Side-chain recognition between a minibinder and a Burkholderia alginate lyase family protein

A surface that mixes hydrocarbon with charge asks two things of a partner: to cover the nonpolar groups, and to compensate the polar ones for the water they lose. This site on an alginate lyase family protein from Burkholderia poses both problems, with aliphatic and aromatic side chains lying among arginines and carboxylates. All structures and binding outcomes described here are computed, with no affinity measurement behind them.

The target sequence is: MLPVREGIRDISPDGSLAREVKRGDRALHYHTFALLPLVFAAELVQRRNIDLYRENDGAIGRLANLVIDAVEDPASFRKITPIRQDPFPWTFRDELSWVEPYYARFHDRRLPAIIAPRRPFSEWRLGGDVTAAWGTPLP

The starting minibinder, of 84 residues, is: MEEVSIKFEDLLALGLSKDGAILLFAGLVYFFARYADDDEEDEEAVEEFEEDAREYFGSEEEYEEFKRRLRRRFEEAKREWRRR

Each mutant is compared with its parent, the best design up to that point. Replacements are always in the binder.

The first mutant combines E3D and F32L. In the binder's opening loop, E3 hydrogen-bonds to the backbone of target V4, R5 and E6; in helix 2, F32 lies against target L2, P3, V4, P37 and L38. Predicted binding is essentially unchanged, and the parent stays. The shorter side chains lose the bond to target E6 and the contacts with target P37 and L38, losses this design appears to tolerate.

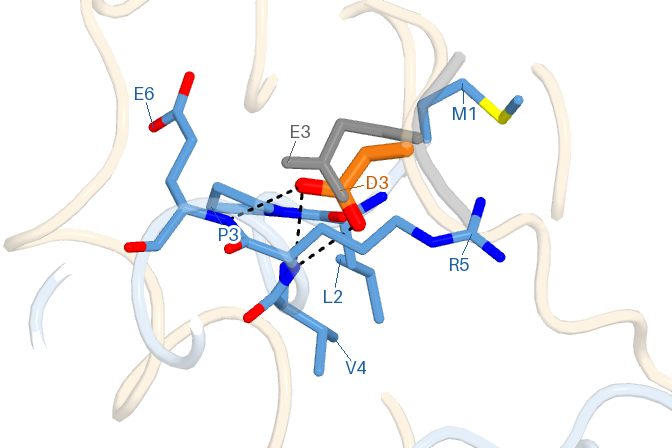
E3D beside target M1 through E6, with the old side chain gray, the new one orange and target residues blue. Throughout, dashed lines are the polar contacts of just the one model drawn; only those that persist from model to model count as bonds in the text.

F32I puts a branched chain in place of the same ring, together with K7F at a loop lysine that grazes target R48. The pair is computed to be unfavorable. No reliable bound arrangement emerges, so the loss cannot be traced to a contact or to either replacement.

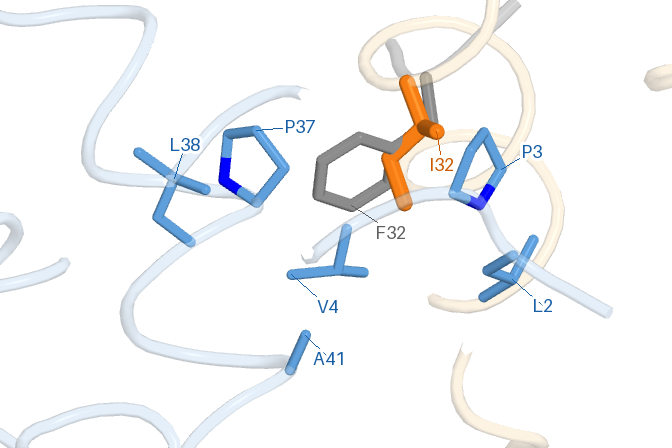
F32I among target L2, P3, V4, P37, L38 and A41.

V4I alters a loop valine that touches target R5, V45 and L52, while L23Y alters a helix 2 leucine resting on target G127. The calculation has no clear preference, and neither is kept. The isoleucine preserves a backbone hydrogen bond to target L2 and reaches target I50, and the tyrosine turns to target W124. One set of contacts seems to be traded for an equivalent one.

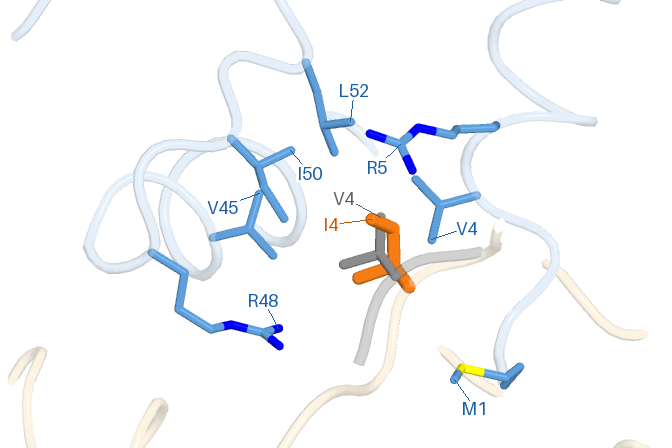
V4I with target V4, R5, V45, I50 and L52.

In helix 4, R83Q removes the charge from a residue that leans on target Y30. The predicted effect is neutral, leaving the parent in place. Glutamine finds no lasting partner, which suggests that the arginine contact contributes little.

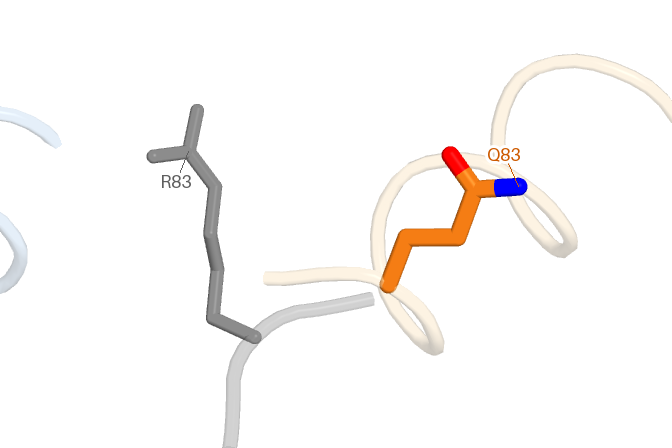
R83Q, with the old binder superimposed on the new pose.

The next mutant pairs K7I, at the lysine near target R48, with L24I, at a helix 2 leucine that meets target F40 and L126. It is strongly disfavored by the calculation and yields no dependable pose. Branching close to the backbone may suit helix 2 poorly, but this mutant also shares the loss of K7 with the other one that lacks a pose.

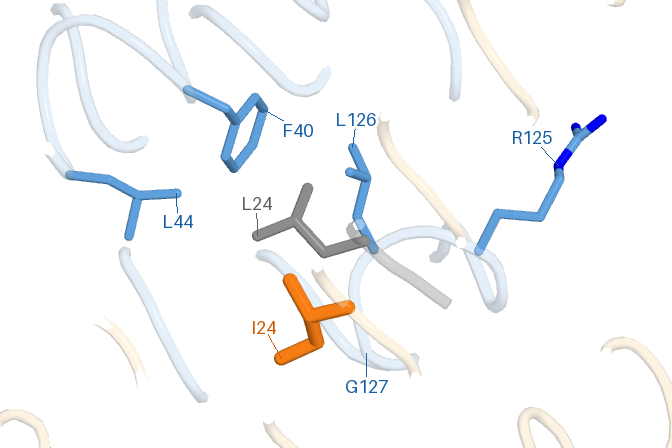
L24I near target F40, L44, R125, L126 and G127.

E80K reverses a charge in helix 4, where the glutamate lies against target W124. Computed binding holds level, and the replacement is not retained. Lysine touches the same indole, so the contact probably relies on the methylene groups common to both residues.

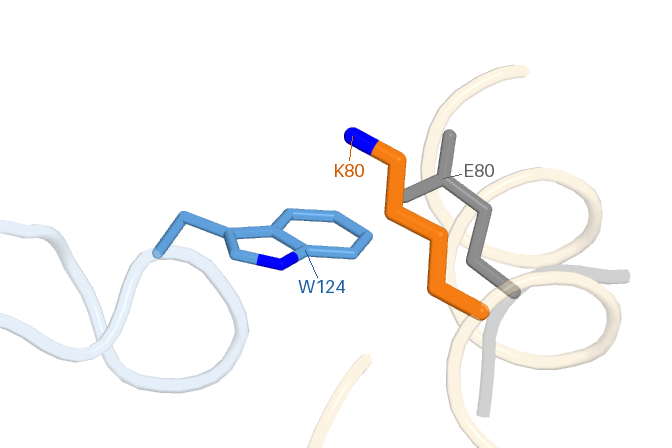
E80K next to target W124.

L11F enlarges a helix 1 residue in contact with target L44. The result is a predicted gain, and this mutant becomes the parent. Phenylalanine keeps the same partner, and its broad face may cover that leucine more effectively. The contacts alone do not explain the gain, since several others lapse, including the backbone hydrogen bond between binder V4 and target L2.

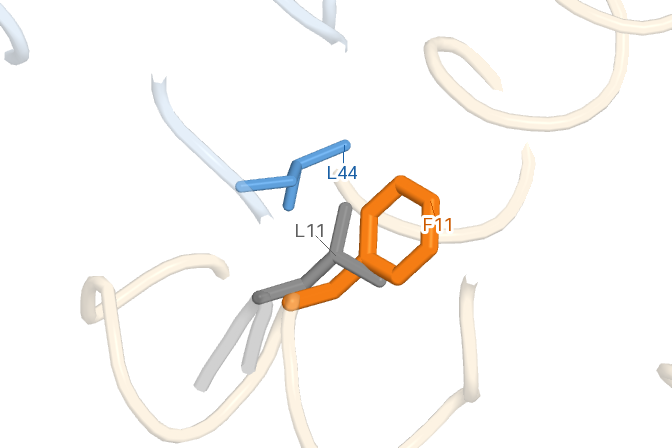
L11F against target L44.

With F11 in place, E3Y replaces the glutamate bonded to the backbone of target V4 through E6, and D10E lengthens a helix 1 aspartate that forms salt bridges with target R47 and R48. Together they are predicted to diminish binding. Tyrosine touches target M1, L2 and P3 without making those hydrogen bonds, and the new glutamate pairs only with target R48. Either loss of polar pairing could be responsible.

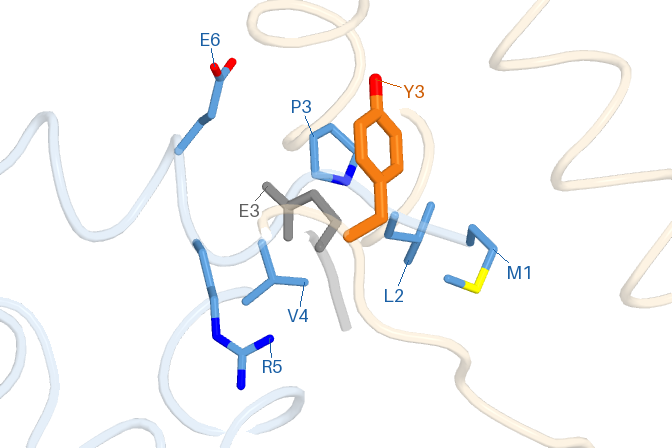
E3Y alongside target M1 through E6.

L23Y, at the leucine on target G127, now appears with D42I, at a helix 3 aspartate with no persistent target contact. The combination is computed to be highly favorable, and both replacements pass into the parent. Tyrosine spreads over target W124, R125 and L126, while isoleucine just brushes target L2 and P3; binder F31 also gains target L38. Wider aromatic coverage and removal of a charge near nonpolar groups are both plausible causes. Because L23Y brings no gain in its earlier pairing, it cannot be given the credit alone.

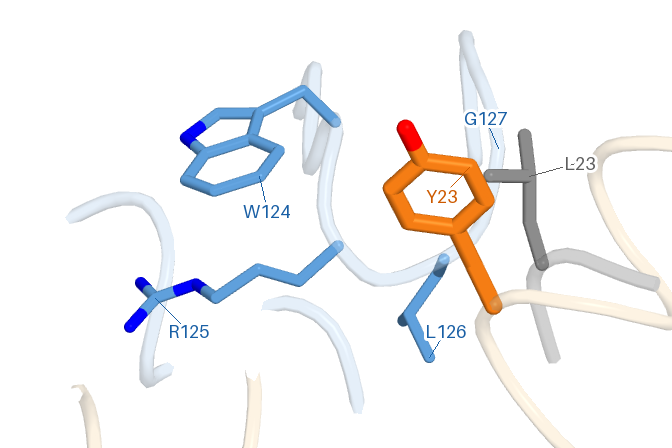
L23Y at the target loop of W124, R125, L126 and G127.

S5E introduces a carboxylate at a loop serine that touches target M1. The calculation is indifferent, and the parent stands. Glutamate keeps that contact, and binder E48 adds a hydrogen bond to the backbone of the same methionine, apparently to little effect.

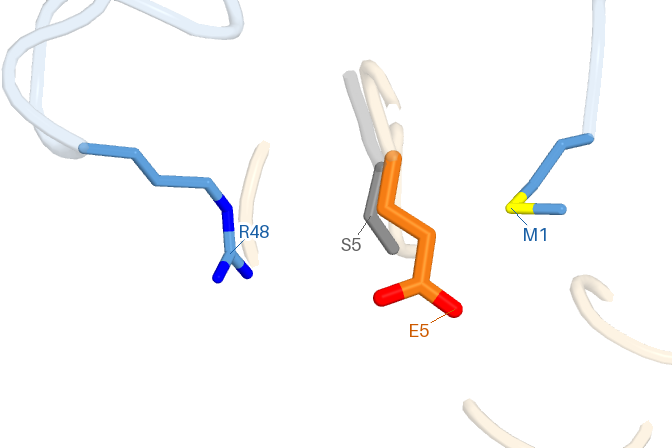
S5E with target M1 and R48.

F32M and Y35L exchange two aromatic residues of helix 2. In this parent, F32 contacts target P3, V4, G7, P37, L38 and A41, while Y35 lies along target P3, E6 and G7 and hydrogen-bonds to target D10. A large predicted loss follows. Methionine no longer reaches target G7, L38 or A41, and leucine gives up the tyrosine's partners for target L38 and a backbone hydrogen bond to target R19. The rings probably fill the space between the target helices better, though their shares cannot be separated.

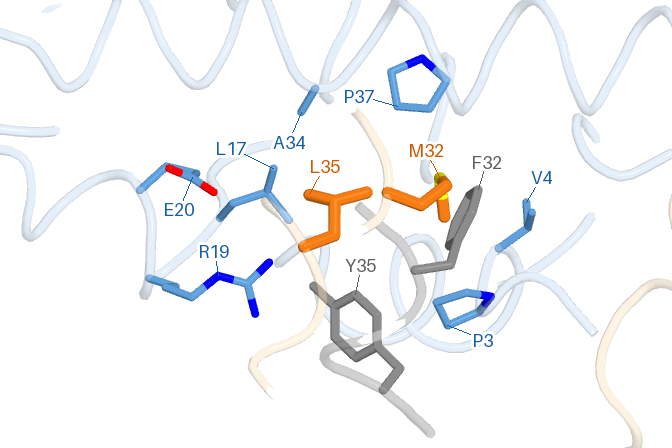
F32M and Y35L among target P3, V4, L17, R19, E20, A34 and P37.

Another mutant joins F32V, at that same phenylalanine, to M1E, at the terminal methionine that skims target R5. It is predicted to diminish binding sharply. Glutamate forms salt bridges with target R5 and R9, though it also approaches the like charge of target E55, and valine retains only target P3 and V4. New ion pairs at a chain end seem a poor substitute for nonpolar packing.

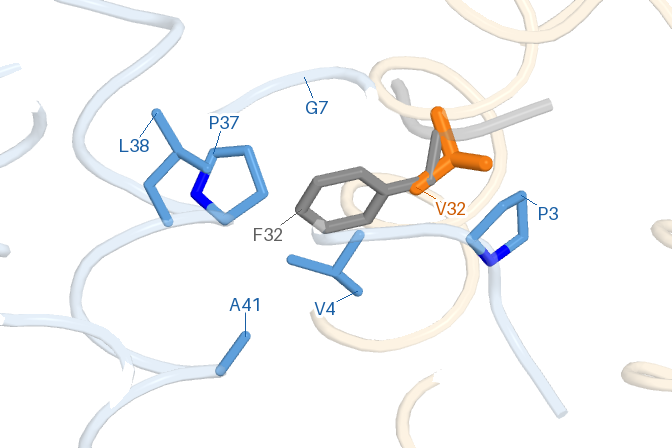
F32V with target P3, V4, G7, P37, L38 and A41.

F11V and L24V shrink the ring on target L44 and the leucine on target F40 and L126. The calculation disfavors the pair. Binder V11 still touches target L44, but binder V24 loses target F40. Thinner coverage by residue 11 would agree with the L11F result, although a β-branched residue at position 24 may also carry a cost.

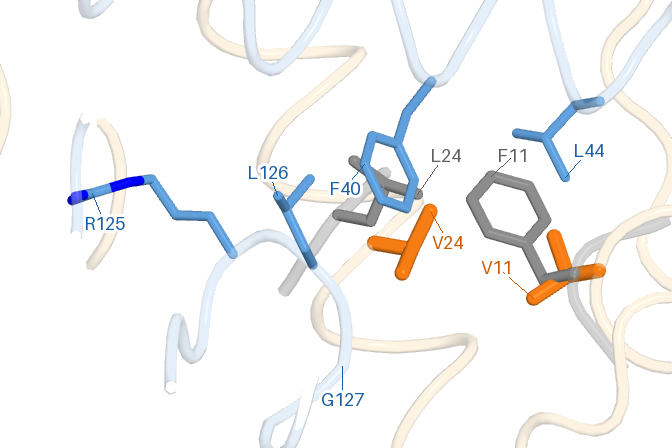
L24V and F11V near target F40, L44, R125, L126 and G127.

Y35R replaces the tyrosine bonded to target D10, and R73W replaces a helix 4 arginine lying on target W124. This mutant is computed to be strongly unfavorable. Tryptophan keeps the contact with target W124, whereas the new arginine leaves the tyrosine's site for a salt bridge with target E20. Vacating that site is the likelier cause, as it is common to both mutants lacking Y35.

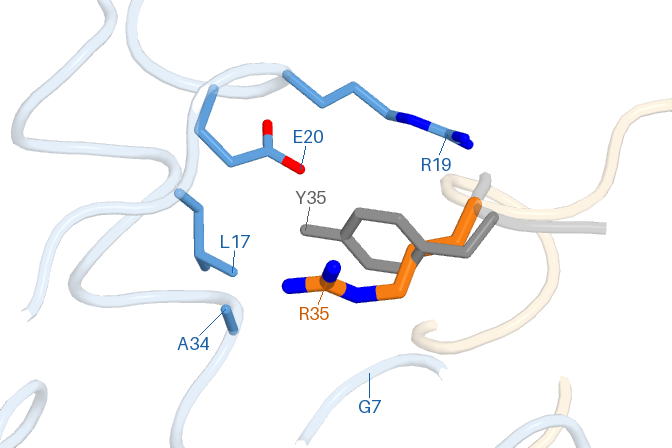
Y35R near target G7, L17, R19, E20 and A34, with the old binder overlaid on the new pose.

S5K places a positive charge at the serine beside target M1, and L24G removes the side chain that meets target F40 and L126. The two are predicted to boost binding and are carried forward. Lysine still touches target M1, and glycine makes only glancing contact with target F40, W124 and R125. Binder F11 now reaches target F40 and binder I6 meets target A41, although binder Y23 keeps only target W124. Glycine may let neighboring groups settle closer in a way that isoleucine and valine do not, but the lysine could contribute too.

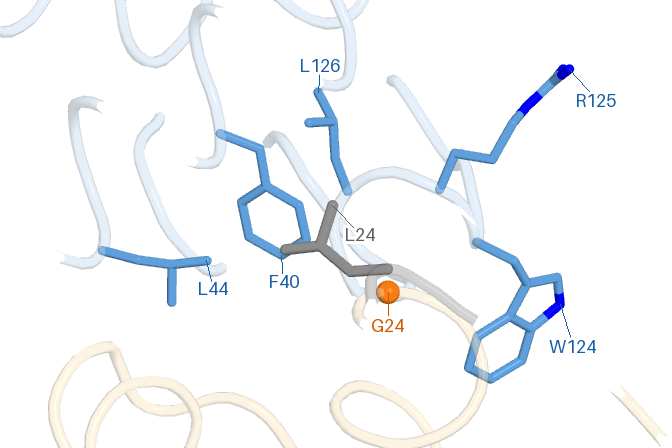
L24G facing target F40, L44, W124, R125 and L126.

On this parent, M1Y changes the methionine resting on target R5, and F32L changes the ring that spans target P3, V4, P37, L38 and A41. The predicted loss is large, so the parent is kept. Tyrosine scarcely reaches target R5 and R9, and leucine holds only target L2, P3 and V4. Since F32L is tolerated alongside E3D in the starting design, either the ring matters more in this parent or the accompanying replacements make the difference.

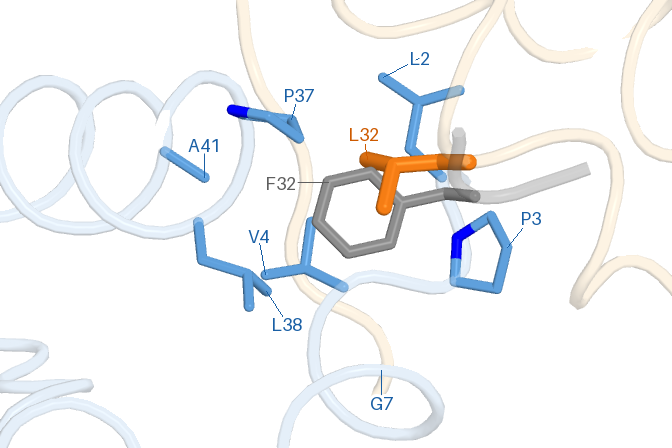
F32L amid target L2, P3, V4, G7, P37, L38 and A41.

The best design overall carries S5K, L11F, L23Y, L24G and D42I. Its interface is modelled with confidence, and its predicted binding is far better than that of the start.

Its sequence is: MEEVKIKFEDFLALGLSKDGAIYGFAGLVYFFARYADDDEEIEEAVEEFEEDAREYFGSEEEYEEFKRRLRRRFEEAKREWRRR

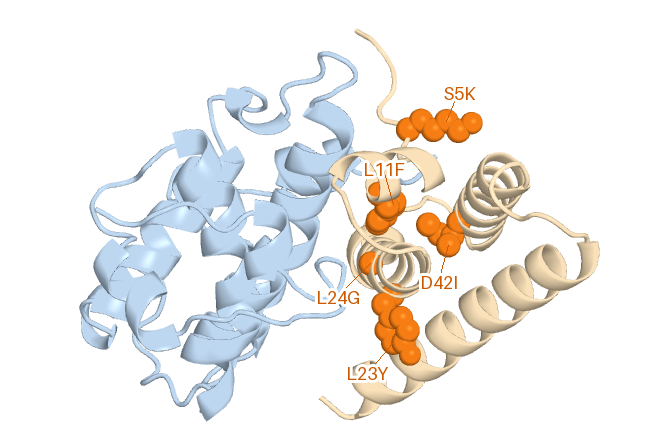
The whole final complex, with the target pale blue, the binder pale orange and side chains that differ from the start as orange spheres.

The predictions favor a binder that covers this site with aromatic side chains. Phenylalanine at position 11, over target L44 and F40, is the one gain isolated by a single replacement. Phenylalanine at 32 bridges target P3 and V4 to the helix bearing target P37 and L38, and tyrosine at 35 combines packing with a hydrogen bond to target D10. Tyrosine at 23 is favored together with isoleucine at 42, and glycine at 24 together with lysine at 5. Among the polar groups, the calculations support keeping glutamate at 3 and an aspartate at 10 that pairs with target R47 and R48.

The changes to avoid, all judged from paired replacements, are nonaromatic residues at binder positions 32 and 35, β-branched residues at 24, valine at 11 and possibly hydrophobic residues at 7. Altering the charge at 80 or 83 makes little predicted difference, and new salt bridges do not appear to repay the loss of a well-seated ring.